# A helical minibinder on a strand surface of a Hahella enzyme

The chemical problem at this site is one of mixed character. Aromatic and aliphatic side chains lie along the target's strands with arginines close by, so a binder has to cover a greasy surface while accommodating long, positively charged neighbours. The target is a putative gamma-glutamylcyclotransferase from Hahella, possibly a single domain of it, and the binder is a 90-residue minibinder. All structures and binding effects here are computed, not measured, and may be mistaken.

Target sequence: MFSAADSTIVIRTCALSTPLFCYGTLRHPHVMQRLLGWTPEASAARLPGYRCLQVVGKAYPGLWRDRNADCTGYLYHGLTQHDITRLDHYEGDDYVRRYCMVRTPGGGRLIAWVYLYRRPEKLTTRIWRYETFLRDSLVNYLGEL

Starting binder: MDLFDQIFDRLSSINFAAVDAKTKAEERRYVRRHFKALGSARRSSSDPEIQALADQLKGLFRQLMREKRAANGESDEDEAEFDEFDALFA

This is the structural model for those sequences.
């Protein structure tokens, strides 16, 4: 009747695994290593309709809805539920994880999780630049994780 | 804006957690229509990216329905309904 030796838990393919789109500090592999204990492989992507802005007094950014903007970032596939739970805890109450449609370099589309900032009044008008974060903030940021 | 963009934009407006019978019936008809449309688009396309996107949207419908119904304490009879939706998609 049952054959435990031949049983494989087959994940029903009712949906593709949902990747995570990261536009801020999570783009850095050492940040991911510290938070998850491993570094997921990244691929390029962009999120239309959002602008990545500095958050007042913080090293990390938030997204502002802007139909004329695109936000550059990375996609991570293969994250487990445990990984997502740890990232939800790291992002805290000021972010919410939502589904968004992202674009790949080949012109494709896919649905990904995105951490959206819940405090638009704390966003500045200045663009958050990943390169500036790497130069000016990363070492201290990693030390605080 | 094509079919997939339209369906994605509408996901948050579907009342998966409705408790009254009239609203639940409307929700079921709406979900059936979307599953059927996604299935038709998937079958008619030879583009693997379109097929994958249809699969993602189907899975997202199921996940959101389960999450919202669980938050309202809904019964397991919804699993037979999911099998019906899968048949419409196929």
């Amino acid at each position: 009747m049952f054959s435990a030796a031949d049983s494989t838990i087959v994940i029903r393919t009712c949906a593709l695994s949902t990747p995570l789109f990261c536009y801020g500090t999570l783009r850095h592999p050492h940040v991911m290593q510290r938070l998850l204990g491993w570094t997921p492989e990244a691929s390029a992507a962009r999120l239309p309709g959002y602008r990545c802005l500095q958050v007042v007094g913080k090293a990390y950014p938030g997204l502002w809805r802007d139909r004329n903007a695109d936000c550059t970032g990375y996609l991570y596939h293969g994250l487990t539920q445990h990984d997502i739970t740890r990232l939800d805890h790291y992002e805290g109450d000021d972010y919410v994880r939502r589904y968004c449609m992202v674009r790949t370099p080949g012109g494709g589309r896919l649905i990904a999780w995105v951490y959206l900032y819940r405090r638009p009044e704390k966003l500045t008008t200045r663009i958050w630049r990943y390169e500036t974060f790497l130069r000016d903030s990363l070492v201290n940021y990693l030390g605080e994780l | 804006m094509d079919l997939f963009d339209q369906i994605f934009d509408r996901l948050s407006s579907i009342n998966f957690a409705a408790v009254d019978a009239k609203t639940k019936a409307e929700e079921r008809r709406y979900v059936r229509r979307h599953f059927k449309a996604l299935g038709s688009a998937r079958r008619s396309s030879s583009d693997p990216e379109i097929q994958a996107l249809a699969d993602q949207l189907k899975g997202l419908f199921r996940q959101l329905m389960r999450e919202k119904r669980a938050a309202n304490g809904e019964s397991d009879e919804d699993e037979a309904e999911f099998d019906e939706f899968d048949a419409l998609f196929a």

At the outset, the binder's F8 on helix 1 rests against target Y99, C100, M101 and I111, while its D2 and D5 form salt bridges with target R109. Helix 3 contributes L53, Q56, L57, L60 and Q63. Each candidate is made from the best design so far, the current lead, and compared with it. Edits always refer to binder residues.

## Helix 3 and the surface around target I111

The first candidate combines S12->A and Q56->E, and is predicted to be a far worse binder than the current lead. S12 has no persistent contact, whereas Q56 lies against target L110 and I111 and hydrogen-bonds to the I111 backbone. The variant has no reliable bound arrangement. Q56 is the natural suspect, but this pair cannot separate the edits.

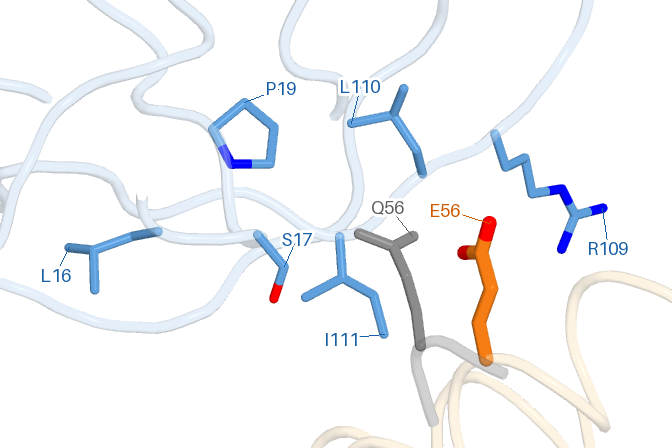
Q56->E near target R109, L110 and I111, with the old side chain gray, the new one orange and target residues blue, as in all the close-ups. These views use one predicted model apiece and draw its polar contacts as dashes; the text follows the consensus of the predictions, so the two can differ.

When V31->A and I50->M are applied, binding should strengthen. Position 31, on helix 2, makes no lasting target contact before or after. I50 only grazes target R109, and the methionine has no consistent partner. The contacts do not explain the gain, and neither edit can claim it alone. Both are carried forward in the current lead.

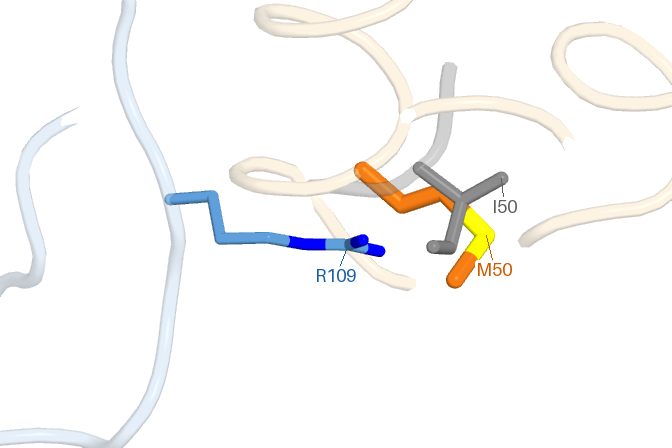
I50->M beside target R109.

The bottom line on Q56->E alone is much poorer predicted binding. The glutamine's packing and backbone hydrogen bond at target I111 give way to a complex that cannot be placed with confidence. Glutamate has nearly the same shape, but it carries a charge and lacks the amide's hydrogen-bond donor. I infer that a carboxylate is costly so close to a nonpolar side chain and the strand backbone.

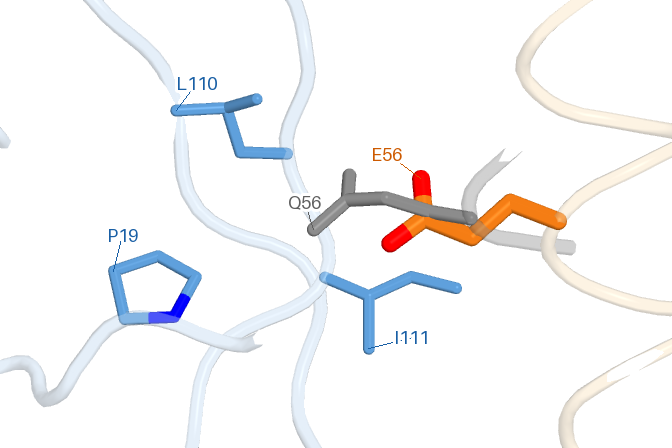
Q56->E with target P19, L110 and I111.

The L53->Y variant's affinity is estimated to be far lower than that of the current lead. The leucine fits against target M101, R109 and I111; with tyrosine, no dependable binding mode emerges. A longer, rigid ring with a polar tip may simply not fit that space.

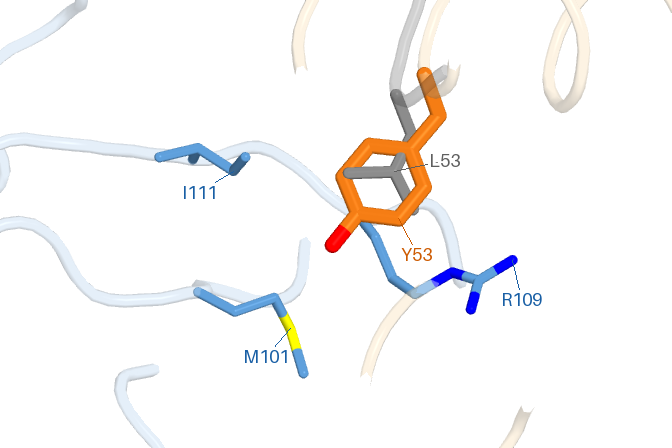
L53->Y with target M101, R109 and I111.

If M50->I and Q56->E are made together, the binder is expected to bind far worse. The first edit restores the original residue at a position now without lasting contact, and the second again replaces the amide at target I111. The binder's placement becomes uncertain, as it does with Q56->E alone, so we learn little about position 50.

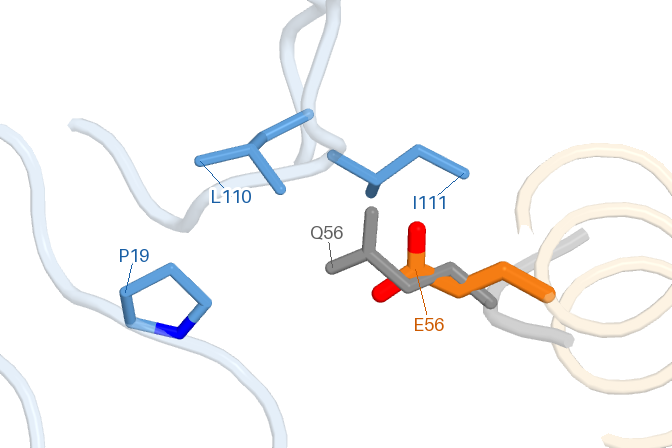
Q56->E near target P19, L110 and I111.

## Helix 1, the N-terminus and the target's M101 and R109

The F8->Y variant is modelled as a much worse binder than the current lead. F8 sits against target Y99, C100, M101 and I111, and adding just a hydroxyl leaves no trustworthy docking. The likely difficulty is burial: a hydroxyl needs both room and a hydrogen-bonding partner to make up for the water it loses.

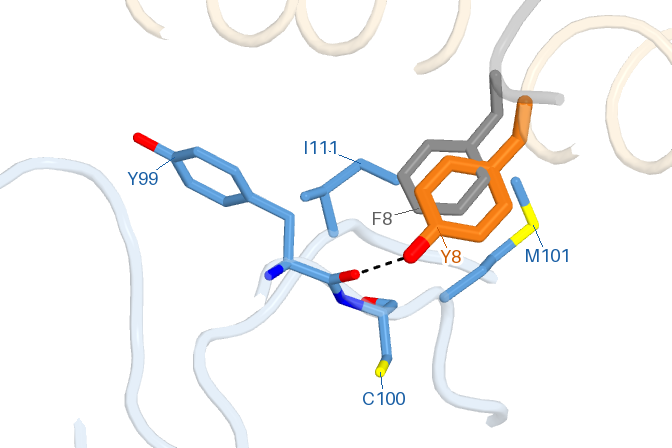
F8->Y with target Y99, C100, M101 and I111.

With L53->Y and K58->R applied, binding should weaken sharply. K58 does not regularly touch the target, while L53 meets target M101, R109 and I111. Again no convincing complex forms. The tyrosine is enough to do this by itself, and the arginine offers no evident rescue.

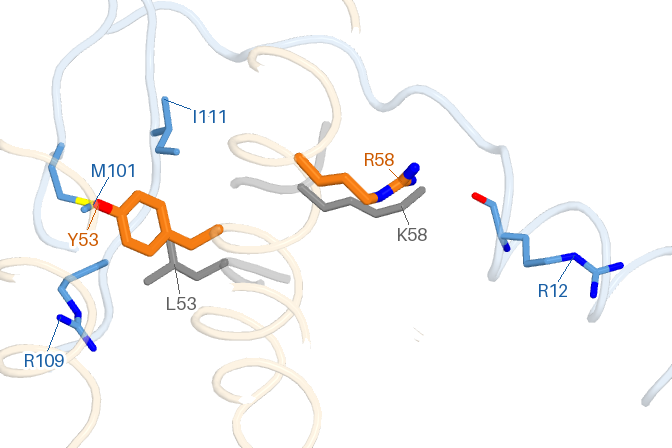
L53->Y and K58->R, with the variant laid onto the earlier design's pose, near target R12, M101, R109 and I111.

For F4->N, the predicted verdict is far poorer binding. In the current lead, F4 leans on target R109, whose flat guanidinium group and aliphatic stem both make good partners for an aromatic ring. With asparagine the binder finds no well-defined position. A small amide probably cannot replace that broad surface, and it also tends to be less favorable within a helix.

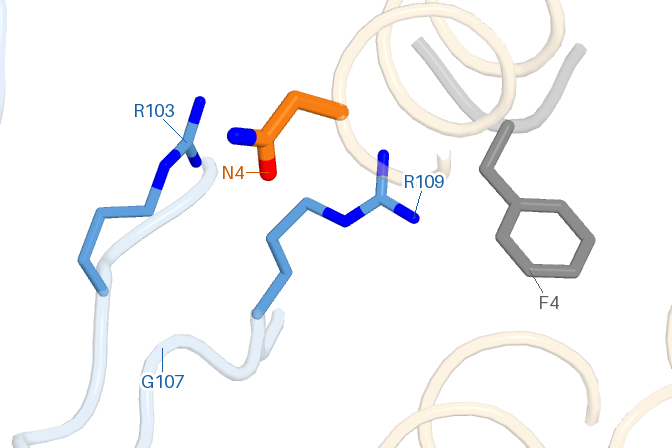
F4->N, with the variant laid onto the earlier design's pose, near target R103, G107 and R109.

The estimated affinity of D2->P falls far below that of the current lead. D2, in the loop before helix 1, forms a salt bridge with target R109, and the proline variant has no credible bound geometry. Proline both removes the charge and restricts the backbone, and either could be responsible.

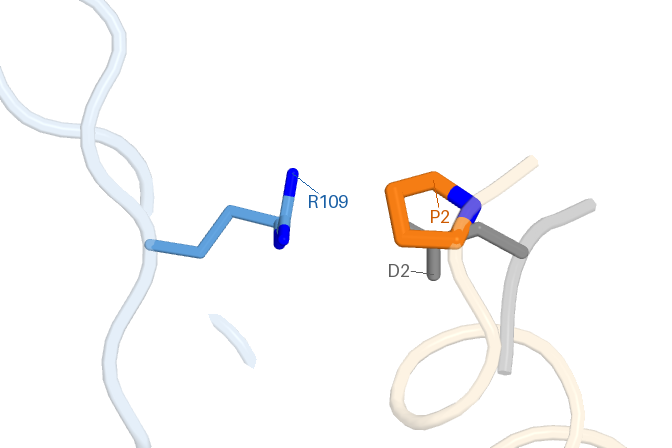
D2->P beside target R109.

If N15->A is made, the binder is predicted to bind far better. N15, on helix 1, has no stable contact, and the alanine only brushes target Y99, but the binder shifts as a whole. Its F16 now rests on target R98 and Y99, and its D5 gains a salt bridge with target R103. In exchange, L53 leaves target R109 and Q56 gives up its backbone hydrogen bond to target I111, so that bond is dispensable in this arrangement. My reading is that a small, helix-favoring residue lets helix 1 settle more fully against the strand. This candidate becomes the current lead.

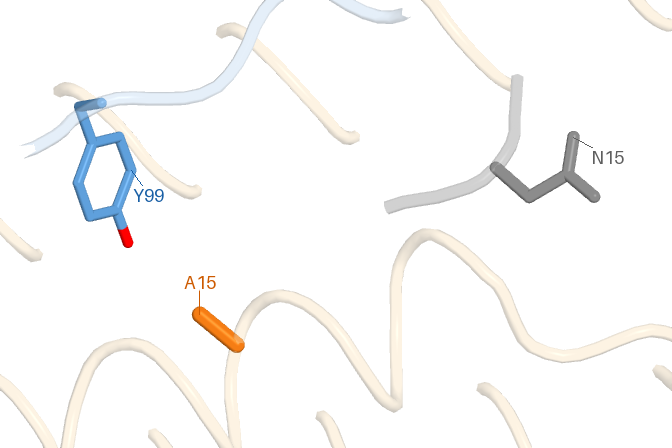
N15->A beside target Y99, with the old binder laid onto the new pose.

## The aromatic patch at target Y99 and W113

Pairing F8->Q with L64->F gives what is predicted to be a far worse binder than the current lead. F8 still covers target Y99, C100, M101 and I111, and L64, on helix 3, now lies against target Y99 and W113. The variant cannot be docked with any assurance. One edit puts a polar group into a nonpolar contact and the other adds bulk, so the blame cannot be divided.

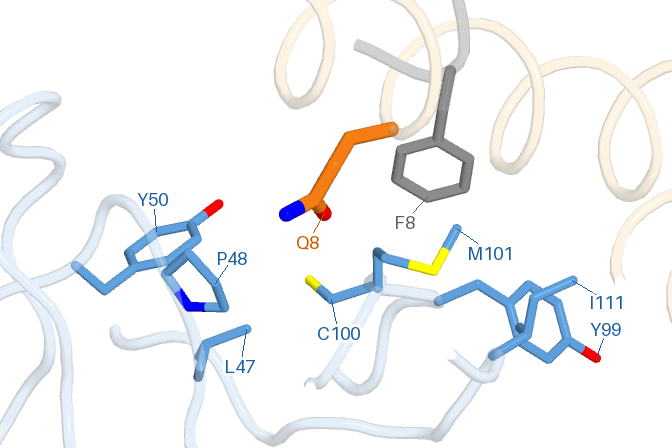
F8->Q with target Y99, C100, M101 and I111.

When F8->R and L64->V are applied, the interaction should weaken greatly. The arginine still reaches target Y99, C100 and I111 but misses M101, and the valine keeps Y99 but misses W113. The binder shifts, regaining the older L53 contacts and Q56 hydrogen bond, while D5 loses its bridges to target R103 and R109 and F16 leaves Y99. Bringing a positive charge toward these arginines is a plausible cause, though the shorter valine may contribute.

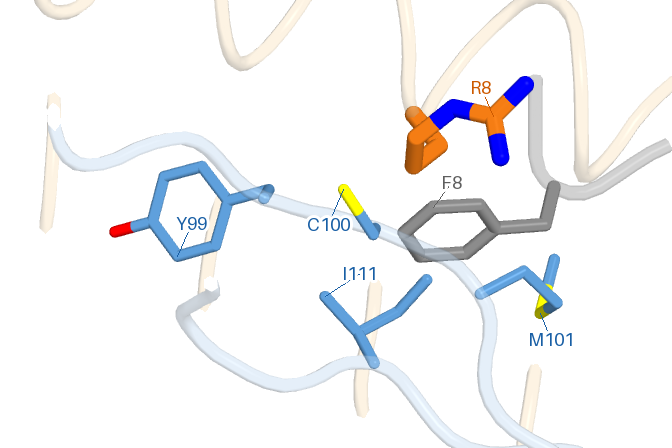
F8->R with target Y99, C100, M101 and I111, the old binder laid onto the new pose.

The net prediction for L57->R with L64->M is poorer binding. The arginine keeps the leucine's contacts with target Y99 and I111, while the methionine holds Y99 and trades W113 for R98. Elsewhere, binder D2 gains a bridge to target R103, L53 reaches M101 and F61 settles against Y99, but F8 loses Y99, C100 and I111. The new contacts apparently do not compensate for the loosening around F8, which I cannot assign to either edit.

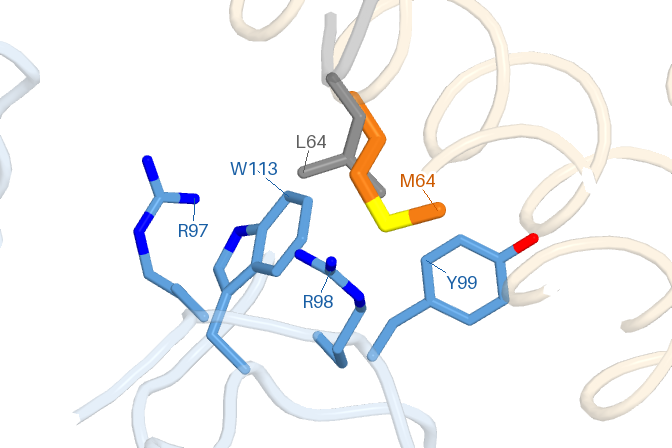
L64->M with target R97, R98, Y99 and W113.

With L64->V and E67->R, affinity is estimated to be lower than that of the current lead. This time the valine retains both target Y99 and W113. E67 forms a salt bridge with target R97, despite sitting near the like-charged target D88; arginine replaces that bridge with a close approach of positive charges. Binder V19, L60 and Q63 also lose contact with target R98, T18 and W113, respectively. Charge repulsion is a reasonable explanation, although the reversal is not tested alone.

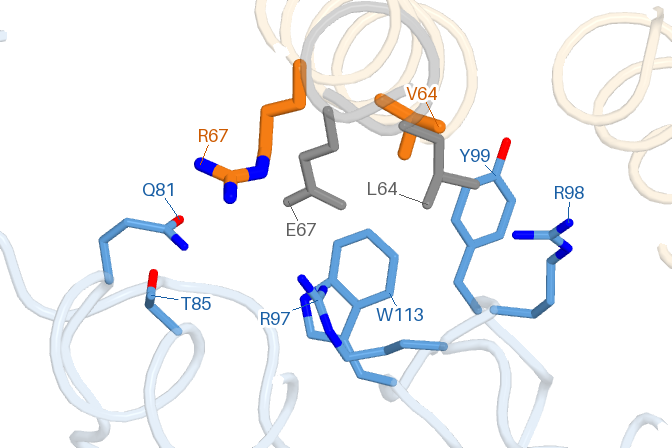
L64->V and E67->R with target R97, R98, Y99 and W113.

## Around target R97 and R98, and back along the strand

If M1->K and F16->H are made, the binder is expected to bind much worse. M1 has only a glancing contact with target R67, which lysine does not keep. F16 covers target R98 and Y99, whereas histidine just skims R98. The binder moves, recovering L53's contact with target R109 and the Q56 hydrogen bond, but V19 and D20 lose their hold on target R98 and D5 its bridge to R103. This looks like an undoing of the N15->A shift, probably because the smaller, more polar ring anchors helix 1 less well, though the lysine is not ruled out.

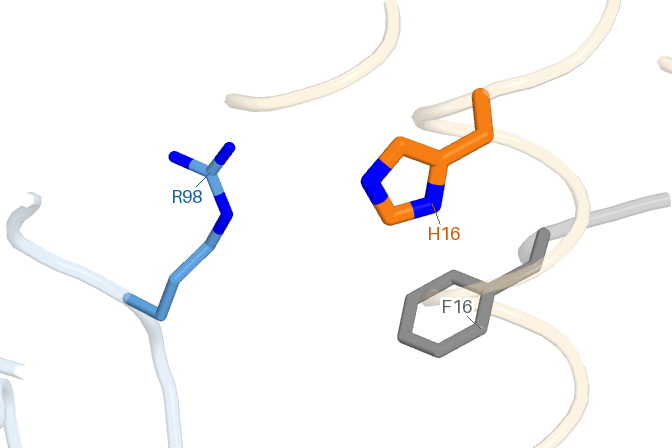
F16->H beside target R98, with the old binder laid onto the new pose.

The F61->L variant is predicted to be about as good a binder as the current lead. Both side chains only graze target Y99, and although binder L57 loses its contact with target I111, the position seems peripheral enough to accept either hydrophobic residue. The edit is not carried forward.

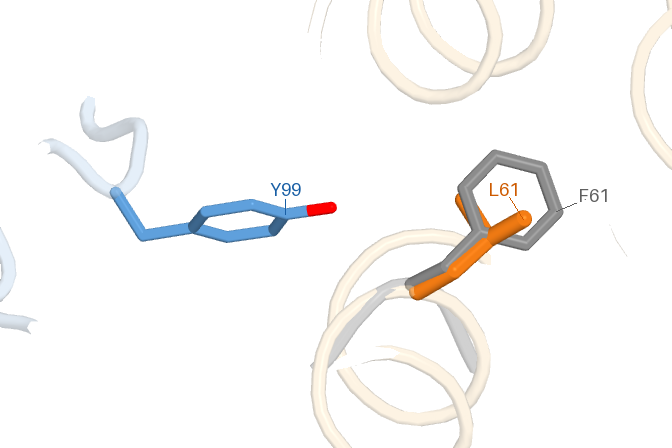
F61->L beside target Y99.

When F8->E and D20->E are applied, binding should become far weaker. The binder adopts a different pose. Of the phenylalanine's partners, E8 keeps only target M101, and it forms a salt bridge with target R103. At position 20, the bridge to target R98 is replaced by packing against Y99 and a hydrogen bond to its backbone. These polar contacts seem a poor exchange for a buried ring, though the two edits remain confounded.

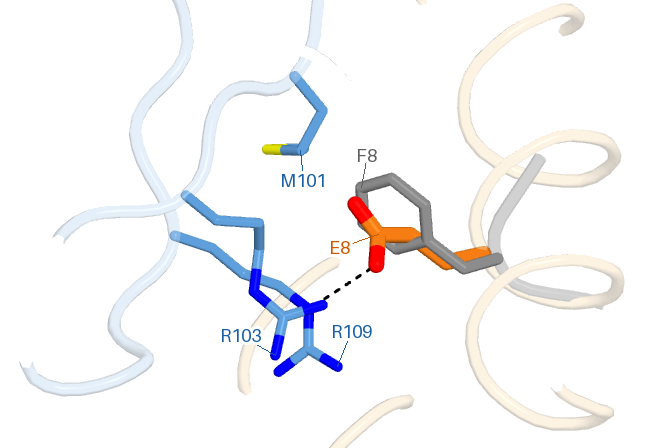
F8->E with target M101, R103 and R109, the old binder laid onto the new pose.

The bottom line on L64->W with E67->D is far poorer predicted binding. Tryptophan still meets target Y99 and W113, but the shorter aspartate loses the R97 bridge and only brushes target Q81. Binder S12 gains contact with target Y99, while D5 loses R109, V19 loses R98 and Q63 loses W113. The large ring may displace the helices, the acid may lack reach, or both.

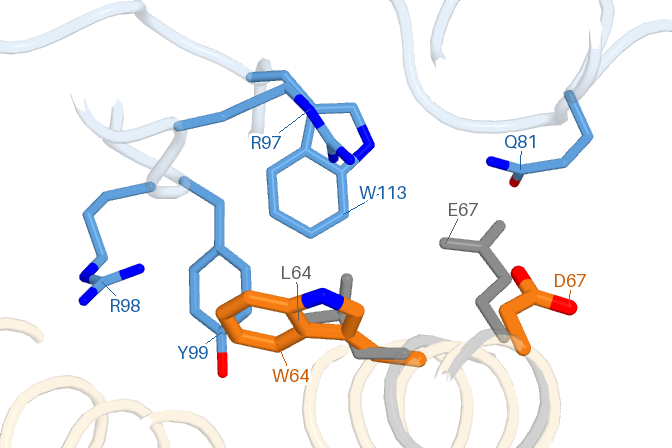
L64->W and E67->D with target Q81, R97, R98, Y99 and W113, the old binder laid onto the new pose.

## What this target wants from a binder

The best design overall carries N15->A, V31->A and I50->M. It is predicted to bind far better than the start, with a confidently modelled interface.

Final binder: MDLFDQIFDRLSSIAFAAVDAKTKAEERRYARRHFKALGSARRSSSDPEMQALADQLKGLFRQLMREKRAANGESDEDEAEFDEFDALFA

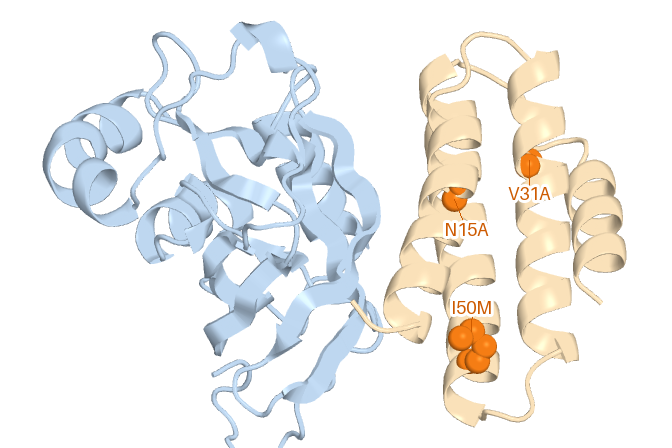
The final complex, with the target pale blue, the binder pale orange and side chains that differ from the start as orange spheres.

The predictions favor nonpolar cover over the target's Y99, M101, I111 and W113. Binder F8 is central, and every candidate that replaces it fares far worse, even with tyrosine. F4 and F16 supply rings against target R109 and R98, with V19 alongside, and a small alanine at 15 appears to let helix 1 seat well. On helix 3, the favored design has leucines at 57, 60 and 64 and glutamines at 56 and 63. Position 61 tolerates leucine or phenylalanine.

Around this core, the models favor acids facing the target's arginines: binder D2, D5 and E49 at R109, D5 also at R103, D20 at R98 and E67 at R97. The evidence for positions 16, 20, 57, 64 and 67 comes from paired edits, so those preferences are less certain.

The predictions argue against polar or charged groups at 8, glutamate at 56, tyrosine at 53, asparagine at 4 and proline at 2. More tentatively, they disfavor positive charge facing the target's arginines and extra bulk at 64.